Q: The target is the cAMP receptor protein from Bacillota: MPDSRTLRLISETPLFQGLDGGFVARAAGRAKAVSFAAGETLFSEGGEARGLGILLCGKAHVYKAAGESRVLVSVLEPPAMTGASCLFVRDARPVTEALAVKPCRLAVFDEQTLRALMLENFALAENYMRYLAGRVRFLTGRIESIGSPGAAEKLMNYLALNAREGRLTLPMGYSALADALCVSRASLYRVLDALEAGGRLRRDGKTIYLLHMEEQET

The starting minibinder is: RRRRRSDRESFLFFLFFSFTDDDTREIMQFLETLFYIFSFLGKNNPEFYRLASLVEDAFSDFDRVLARNSRTSAREFREMFREFREFLRRRRR

Predicted starting complex, target first:
Amino acid sequence: MPDSRTLRLISETPLFQGLDGGFVARAAGRAKAVSFAAGETLFSEGGEARGLGILLCGKAHVYKAAGESRVLVSVLEPPAMTGASCLFVRDARPVTEALAVKPCRLAVFDEQTLRALMLENFALAENYMRYLAGRVRFLTGRIESIGSPGAAEKLMNYLALNAREGRLTLPMGYSALADALCVSRASLYRVLDALEAGGRLRRDGKTIYLLHMEEQET
Amino acid sequence: RRRRRSDRESFLFFLFFSFTDDDTREIMQFLETLFYIFSFLGKNNPEFYRLASLVEDAFSDFDRVLARNSRTSAREFREMFREFREFLRRRRR
């Protein structure tokens, strides 16, 4: 029987939010418990999908490969969801890799389990659909926000030439940077905002950190 | 020095383009999952058709992006979007 903390965490996910507590308890009882030691891989880019996971304990870092390097794009903390894009698709493969930073415990729902649960409670299916549509809108918006390849290219070139150990303190303000790059201020701010929202950088005043962390979506 | 700049420039371009391609691929997976759920449940539950606009908005958002950027695989997406519209058309009769 899942404990009260586990049920609370599951109920806080977009998938189970607002659903009847009895239903959540039955669903949690049908999930597969999966554990990872620190340093173990939760999922690999291009690897086999396990199902929809909910992180119940621990912490994980999500990376994308970048040549011989890797970029931290997200940090997973309870009750983070994983694998929502890897179900009910013909070629279901993760596009990122996740590594346990601490020992992790997940509740994993496979396709058969989720299909049955959605037939039992249509509100679960509606929650899942709204979550998926929201992810599409978010990712589409990110692509559109980058939409001036010239501005993004010029900013990336500047960062590549001037950052040291993933950090750069601008010798000028952002408006002056836009002028120096020959891009509009609006375009520069859009690219910076998109990269920060996507976890590719963080700003603290005029200091830019080239980070590999994506803020958890709410 | 020039080689170091070129290597850094190529790395940042690779990283930037890799994320864009990965975002496109992930969007396609999300849309495929979304359409599966909608069609799977909608076949036997007319009440689910109140969610048709949610699905259509998601498809239309991505269609708009593809129209402006042709470096993604648009054929598979447009086939799926056509199937969604056909599914709706049959249900409105």

A: All structures and binding outcomes here are predicted, and none are measured.

Q: The first variant has F to D at position 13, L to R at position 41 and F to Y at position 62. Binder L41 rests on target L119, while the phenylalanines graze target N157 and T140. Does complementarity improve?

A: No, predicted binding worsens greatly. R41 moves to target F122, and D13 nears target E153. Charge on a hydrophobic patch and repulsion between acids may both hurt.

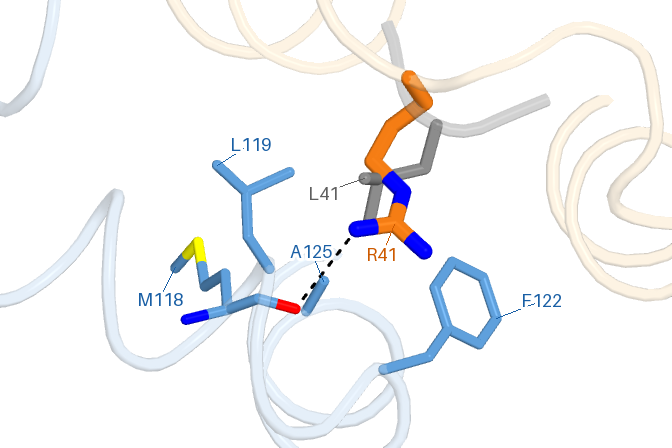
L to R at position 41 near target L119 and F122, with the old side chain gray, the new orange and target residues blue. In every panel, a dashed line is a polar contact in that particular model; the text goes by what most predictions agree on, which may be fewer bonds.

Q: Take F to E at position 19, F to L at position 40 and L to I at position 54. The originals touch target K64/V71/R200, R115/L119 and M129/R130/A133, respectively. Improvement or liability?

A: Neither; it's predicted neutral. E19 pairs with target R200, perhaps offsetting lighter packing by L40 and I54.

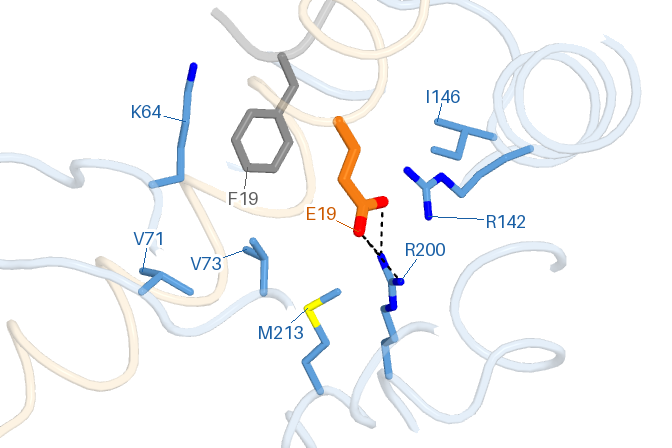
F to E at position 19, near target K64, V71 and R200.

Q: Back at the residues facing target N157, L119 and T140, are F to Y at position 13, L to Q at position 41 and F to W at position 62 an improvement or a regression?

A: A predicted regression. W62 reaches target L139, T140 and I143, but polar Q41 lies on target F122, probably a poor match.

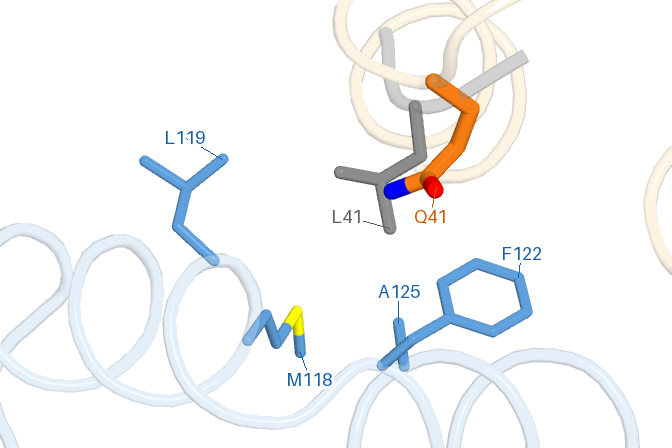
L to Q at position 41, near target L119 and F122.

Q: F to E at position 19 and F to L at position 40 return with N to P at position 45, a loop residue touching target F122. Tighter or looser?

A: Neither, really, as modelled. P45 leaves the target and E19 only brushes it, suggesting both original contacts are dispensable.

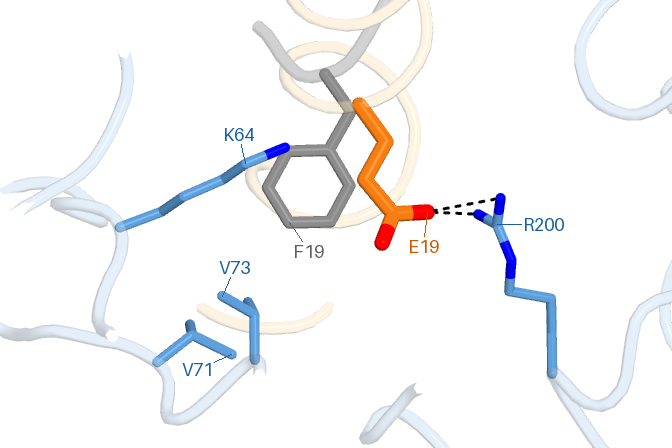
F to E at position 19, beside target K64, V73 and R200.

Q: Would I regret ordering E to F at position 9, D to V at position 22 and F to L at position 48? E9 grazes target A160, D22 pairs with target K64, and F48 covers target F122, A125 and M129.

A: Not really; predicted binding is unchanged. V22 meets target K64 and V95, and L48 keeps most contacts, so packing may compensate for the lost salt bridge.

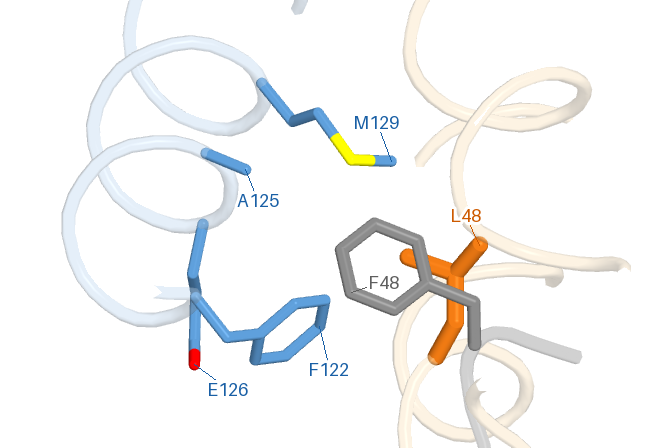
F to L at position 48, near target F122, A125 and M129.

Q: Do F to M at position 11, D to E at position 23 and E to R at position 76 gain binding? F11 touches target A66, and the acids pair with target R142 and R90.

A: No, the prediction is neutral. E23 preserves its salt bridge, while R76 loses one that appears expendable.

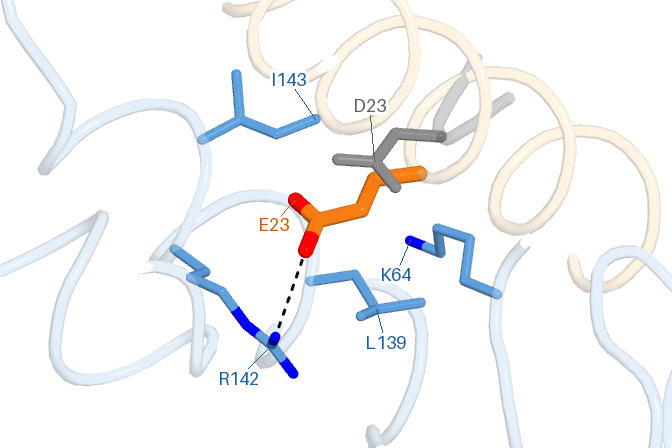
D to E at position 23, near target R142 and I143.

Q: Does complementarity improve with E to R at position 9, L to V at position 12 and F to E at position 62? L12 sits against target M156 and A160; the others make glancing contacts.

A: No, computed binding is far worse. V12 shifts to target N157, and E62 presses against target V136 and T140, plausibly burying an unpaired charge.

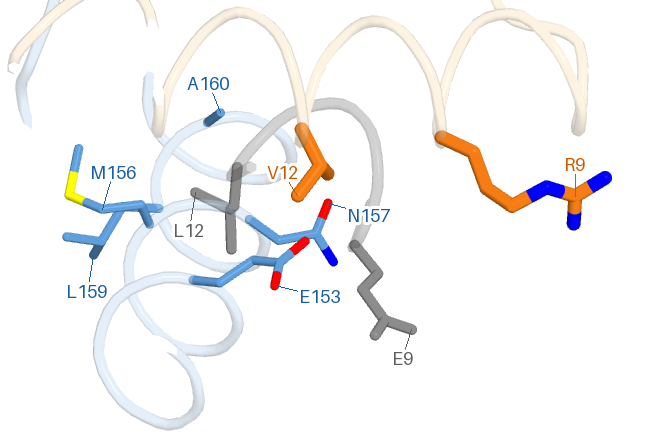
L to V at position 12 and E to R at position 9, near target M156, N157 and A160.

Q: Consider F to Y at position 11, L to G at position 12 and F to L at position 19, which face target A66, M156/A160 and K64/V71/R200. Help or liability?

A: Neither, by prediction. Y11 disengages, G12 hardly makes contact and L19 keeps only target R200, suggesting the binder's first helix contributes little.

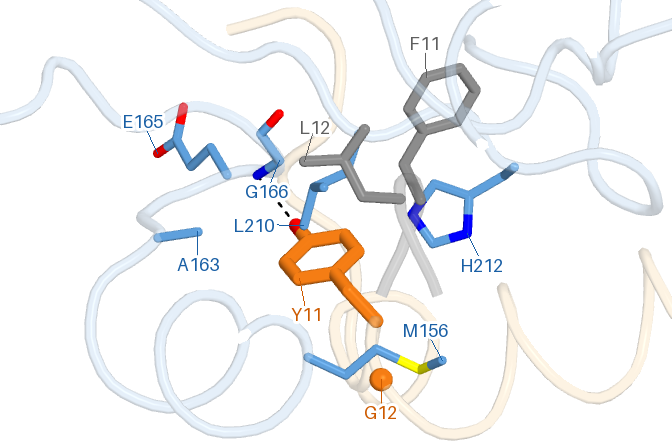
F to Y at position 11 and L to G at position 12 near target M156 and A163, with the old binder overlaid on the new pose.

Q: Next come E to W at position 26, R to E at position 50 and V to A at position 65, replacing contacts with target L139, E126 and T140/I143/E144. Improvement or regression?

A: Neither; it's modelled on par. In a shifted pose, W26 adds target V95 and T96, and E50 pairs with target R130, possibly balancing alanine's reduced packing.

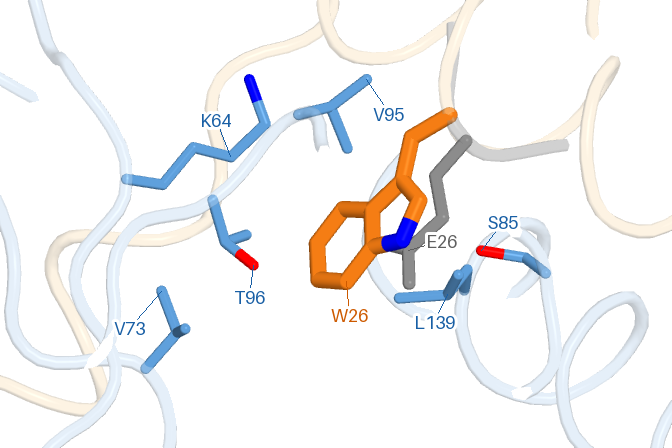
E to W at position 26, near target V95, T96 and L139.

Q: Tighter or looser after R to K at position 5, Y to W at position 36 and R to D at position 64? The originals engage target L161, F88/R115 and E144.

A: Neither is expected. W36 still covers target F88 and R115, and the salt bridge lost at position 64 seems unimportant.

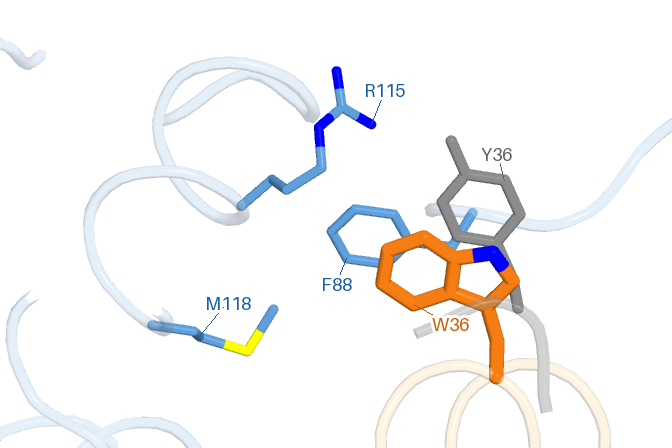
Y to W at position 36, near target F88 and R115.

Q: Would I regret F to Q at position 19, I to Y at position 27 and L to M at position 34? These touch target K64/V71/R200, V136/L139 and M129/L132/A133.

A: Probably; predicted binding falls sharply. Y27 gains hydrogen bonds to target T140, while M34 loses target A133. Tyrosine may crowd this snug surface, though its effect isn't isolated.

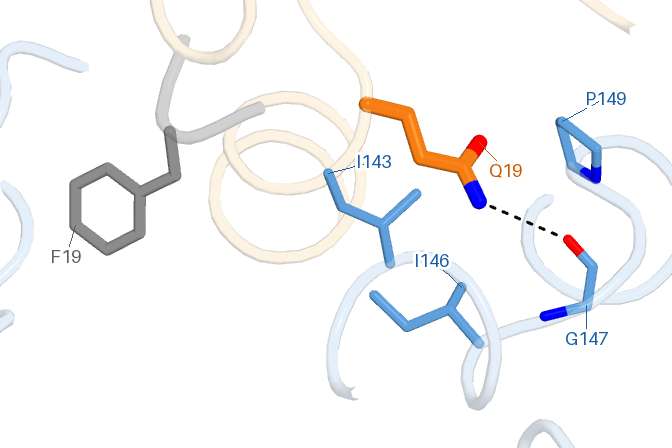
F to Q at position 19 near target I143, I146 and P149, with the old binder overlaid on the new pose.

Q: Do F to R at position 16, F to I at position 30 and F to L at position 40 make a gain-of-binding variant? The rings contact target M156, S85/L132/R135/L139 and R115/L119.

A: Yes, it gains predicted binding and replaces the starting design as the incumbent. I30 trades target L139 for V136, the pose shifts, and binder E26 hydrogen-bonds to target S85. The smaller I30 may let the helix settle, but the substitutions share the credit.

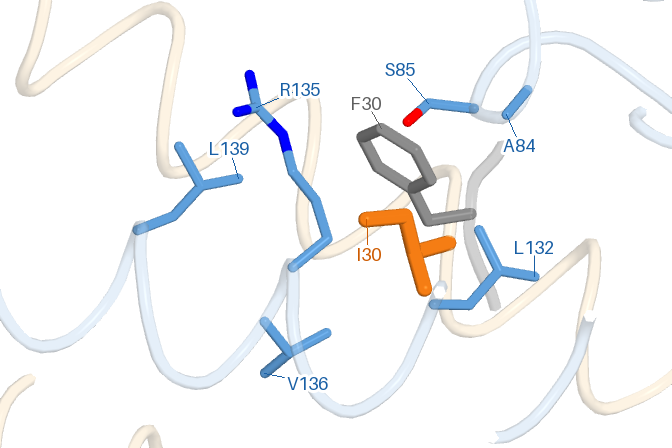
F to I at position 30, near target S85, L132, R135 and V136.

Q: On that incumbent, do Y to A at position 36, L to Y at position 40 and F to P at position 62 improve complementarity? They currently touch target F88, R115/L119 and T140.

A: No, modelled binding is much worse. A36 and Y40 keep their partners, but P62 loses contact. Proline may disrupt its helix, and alanine offers less surface.

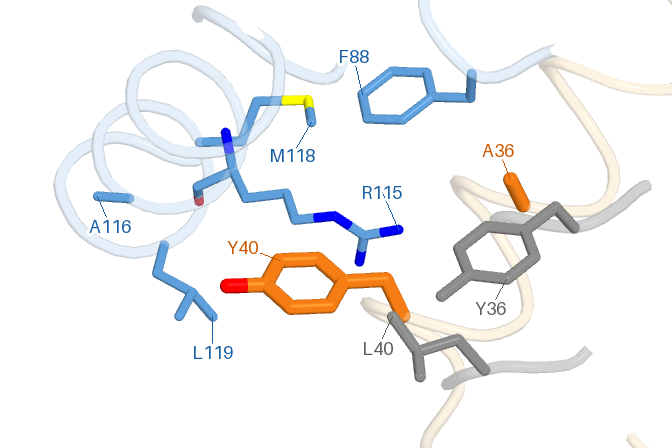
L to Y at position 40 and Y to A at position 36, near target F88, R115 and L119.

Q: What about E to V at position 47, L to I at position 54 and A to G at position 67? E47 touches target F122 near target E126, L54 meets target A133, and A67 has no steady partner. Improvement or liability?

A: It improves predicted binding, and all three carry forward. V47 lies against target F122 and E126, and binder R50 regains its salt bridge to the latter. Relief of repulsion between acids is a likely contributor.

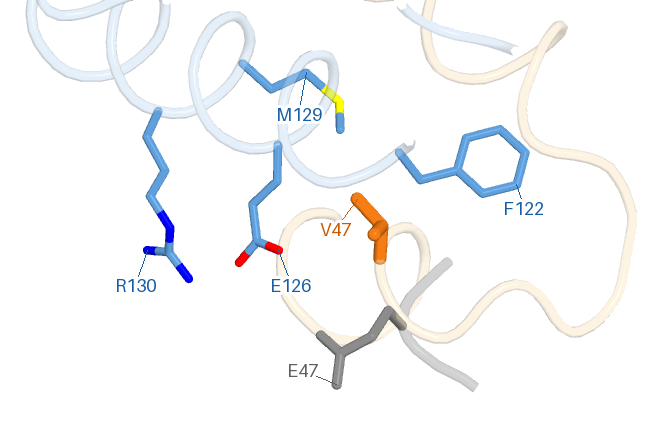
E to V at position 47, near target F122 and E126.

Q: Are E to H at position 26, Y to I at position 36 and F to V at position 62 an improvement or a regression? E26 bonds with target S85 and R135; the rings cover target F88 and T140/I143.

A: A predicted regression. H26 keeps only target L139, and V62 scarcely reaches the surface. Lost polar bonds and thinner packing may both matter.

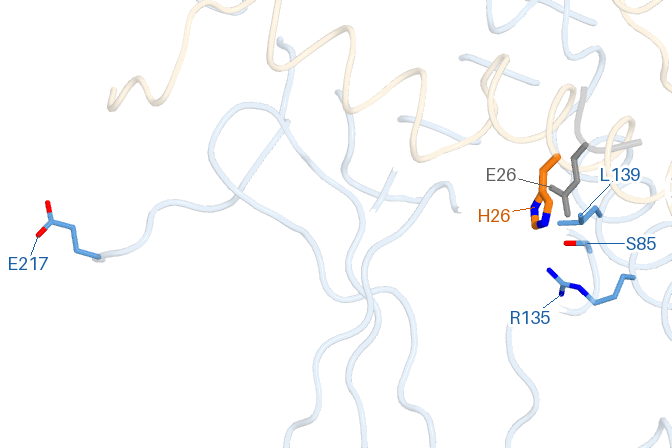
E to H at position 26, near target S85, R135 and L139.

Q: Tighter or looser after R to L at position 8, F to R at position 13 and L to R at position 40? Only L40 has steady contacts, with target R115, M118 and L119.

A: Looser, as computed. L8 finds target M156 and A160, but R40 leaves its patch, perhaps repelled by target R115.

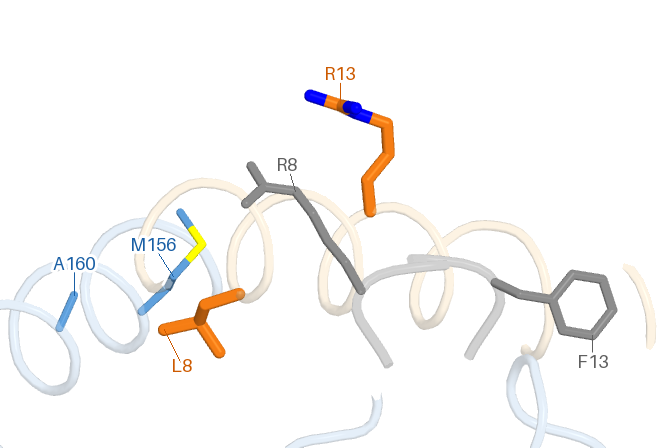
R to L at position 8 and F to R at position 13 near target M156 and A160, with the old binder overlaid on the new pose.

Q: Which design is best overall?

A: The incumbent carrying R16, I30, L40, V47, I54 and G67, predicted to bind far better than the start: RRRRRSDRESFLFFLRFSFTDDDTREIMQILETLFYIFSLLGKNNPVFYRLASIVEDAFSDFDRVLGRNSRTSAREFREMFREFREFLRRRRR

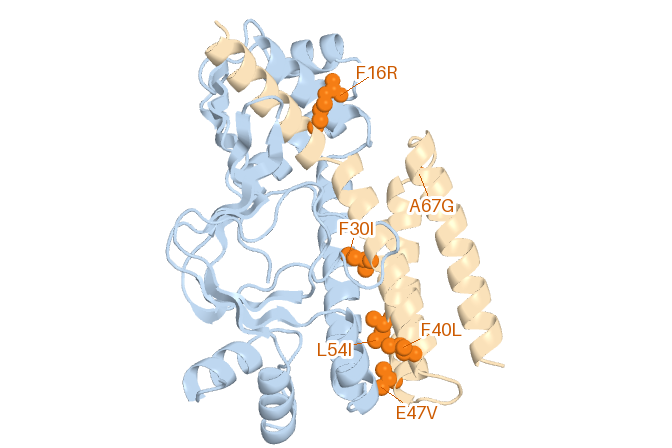
The final complex, with the target pale blue, the binder pale orange and substituted side chains as orange spheres.

Q: What does this target want from a binder?

A: The predictions favor a hydrophobic face on the binder's second and third helices. Aliphatic I27, I30, L34 and I37 follow the target helix from Y128 to L139, while binder L40, L41 and V47 cover the patch around target L119 and F122. Aromatics appear to suit positions 36 and 62; every variant replacing F62 fares worse, though always alongside other substitutions.

Around that face, they favor binder acids at 22, 23, 26 and 61, opposite target K64, R142, R135 and R137. With the same caution about combined substitutions, they disfavor charged or polar residues at 40 and 41, an acid at 47, a bulky ring at 27 and proline at 62.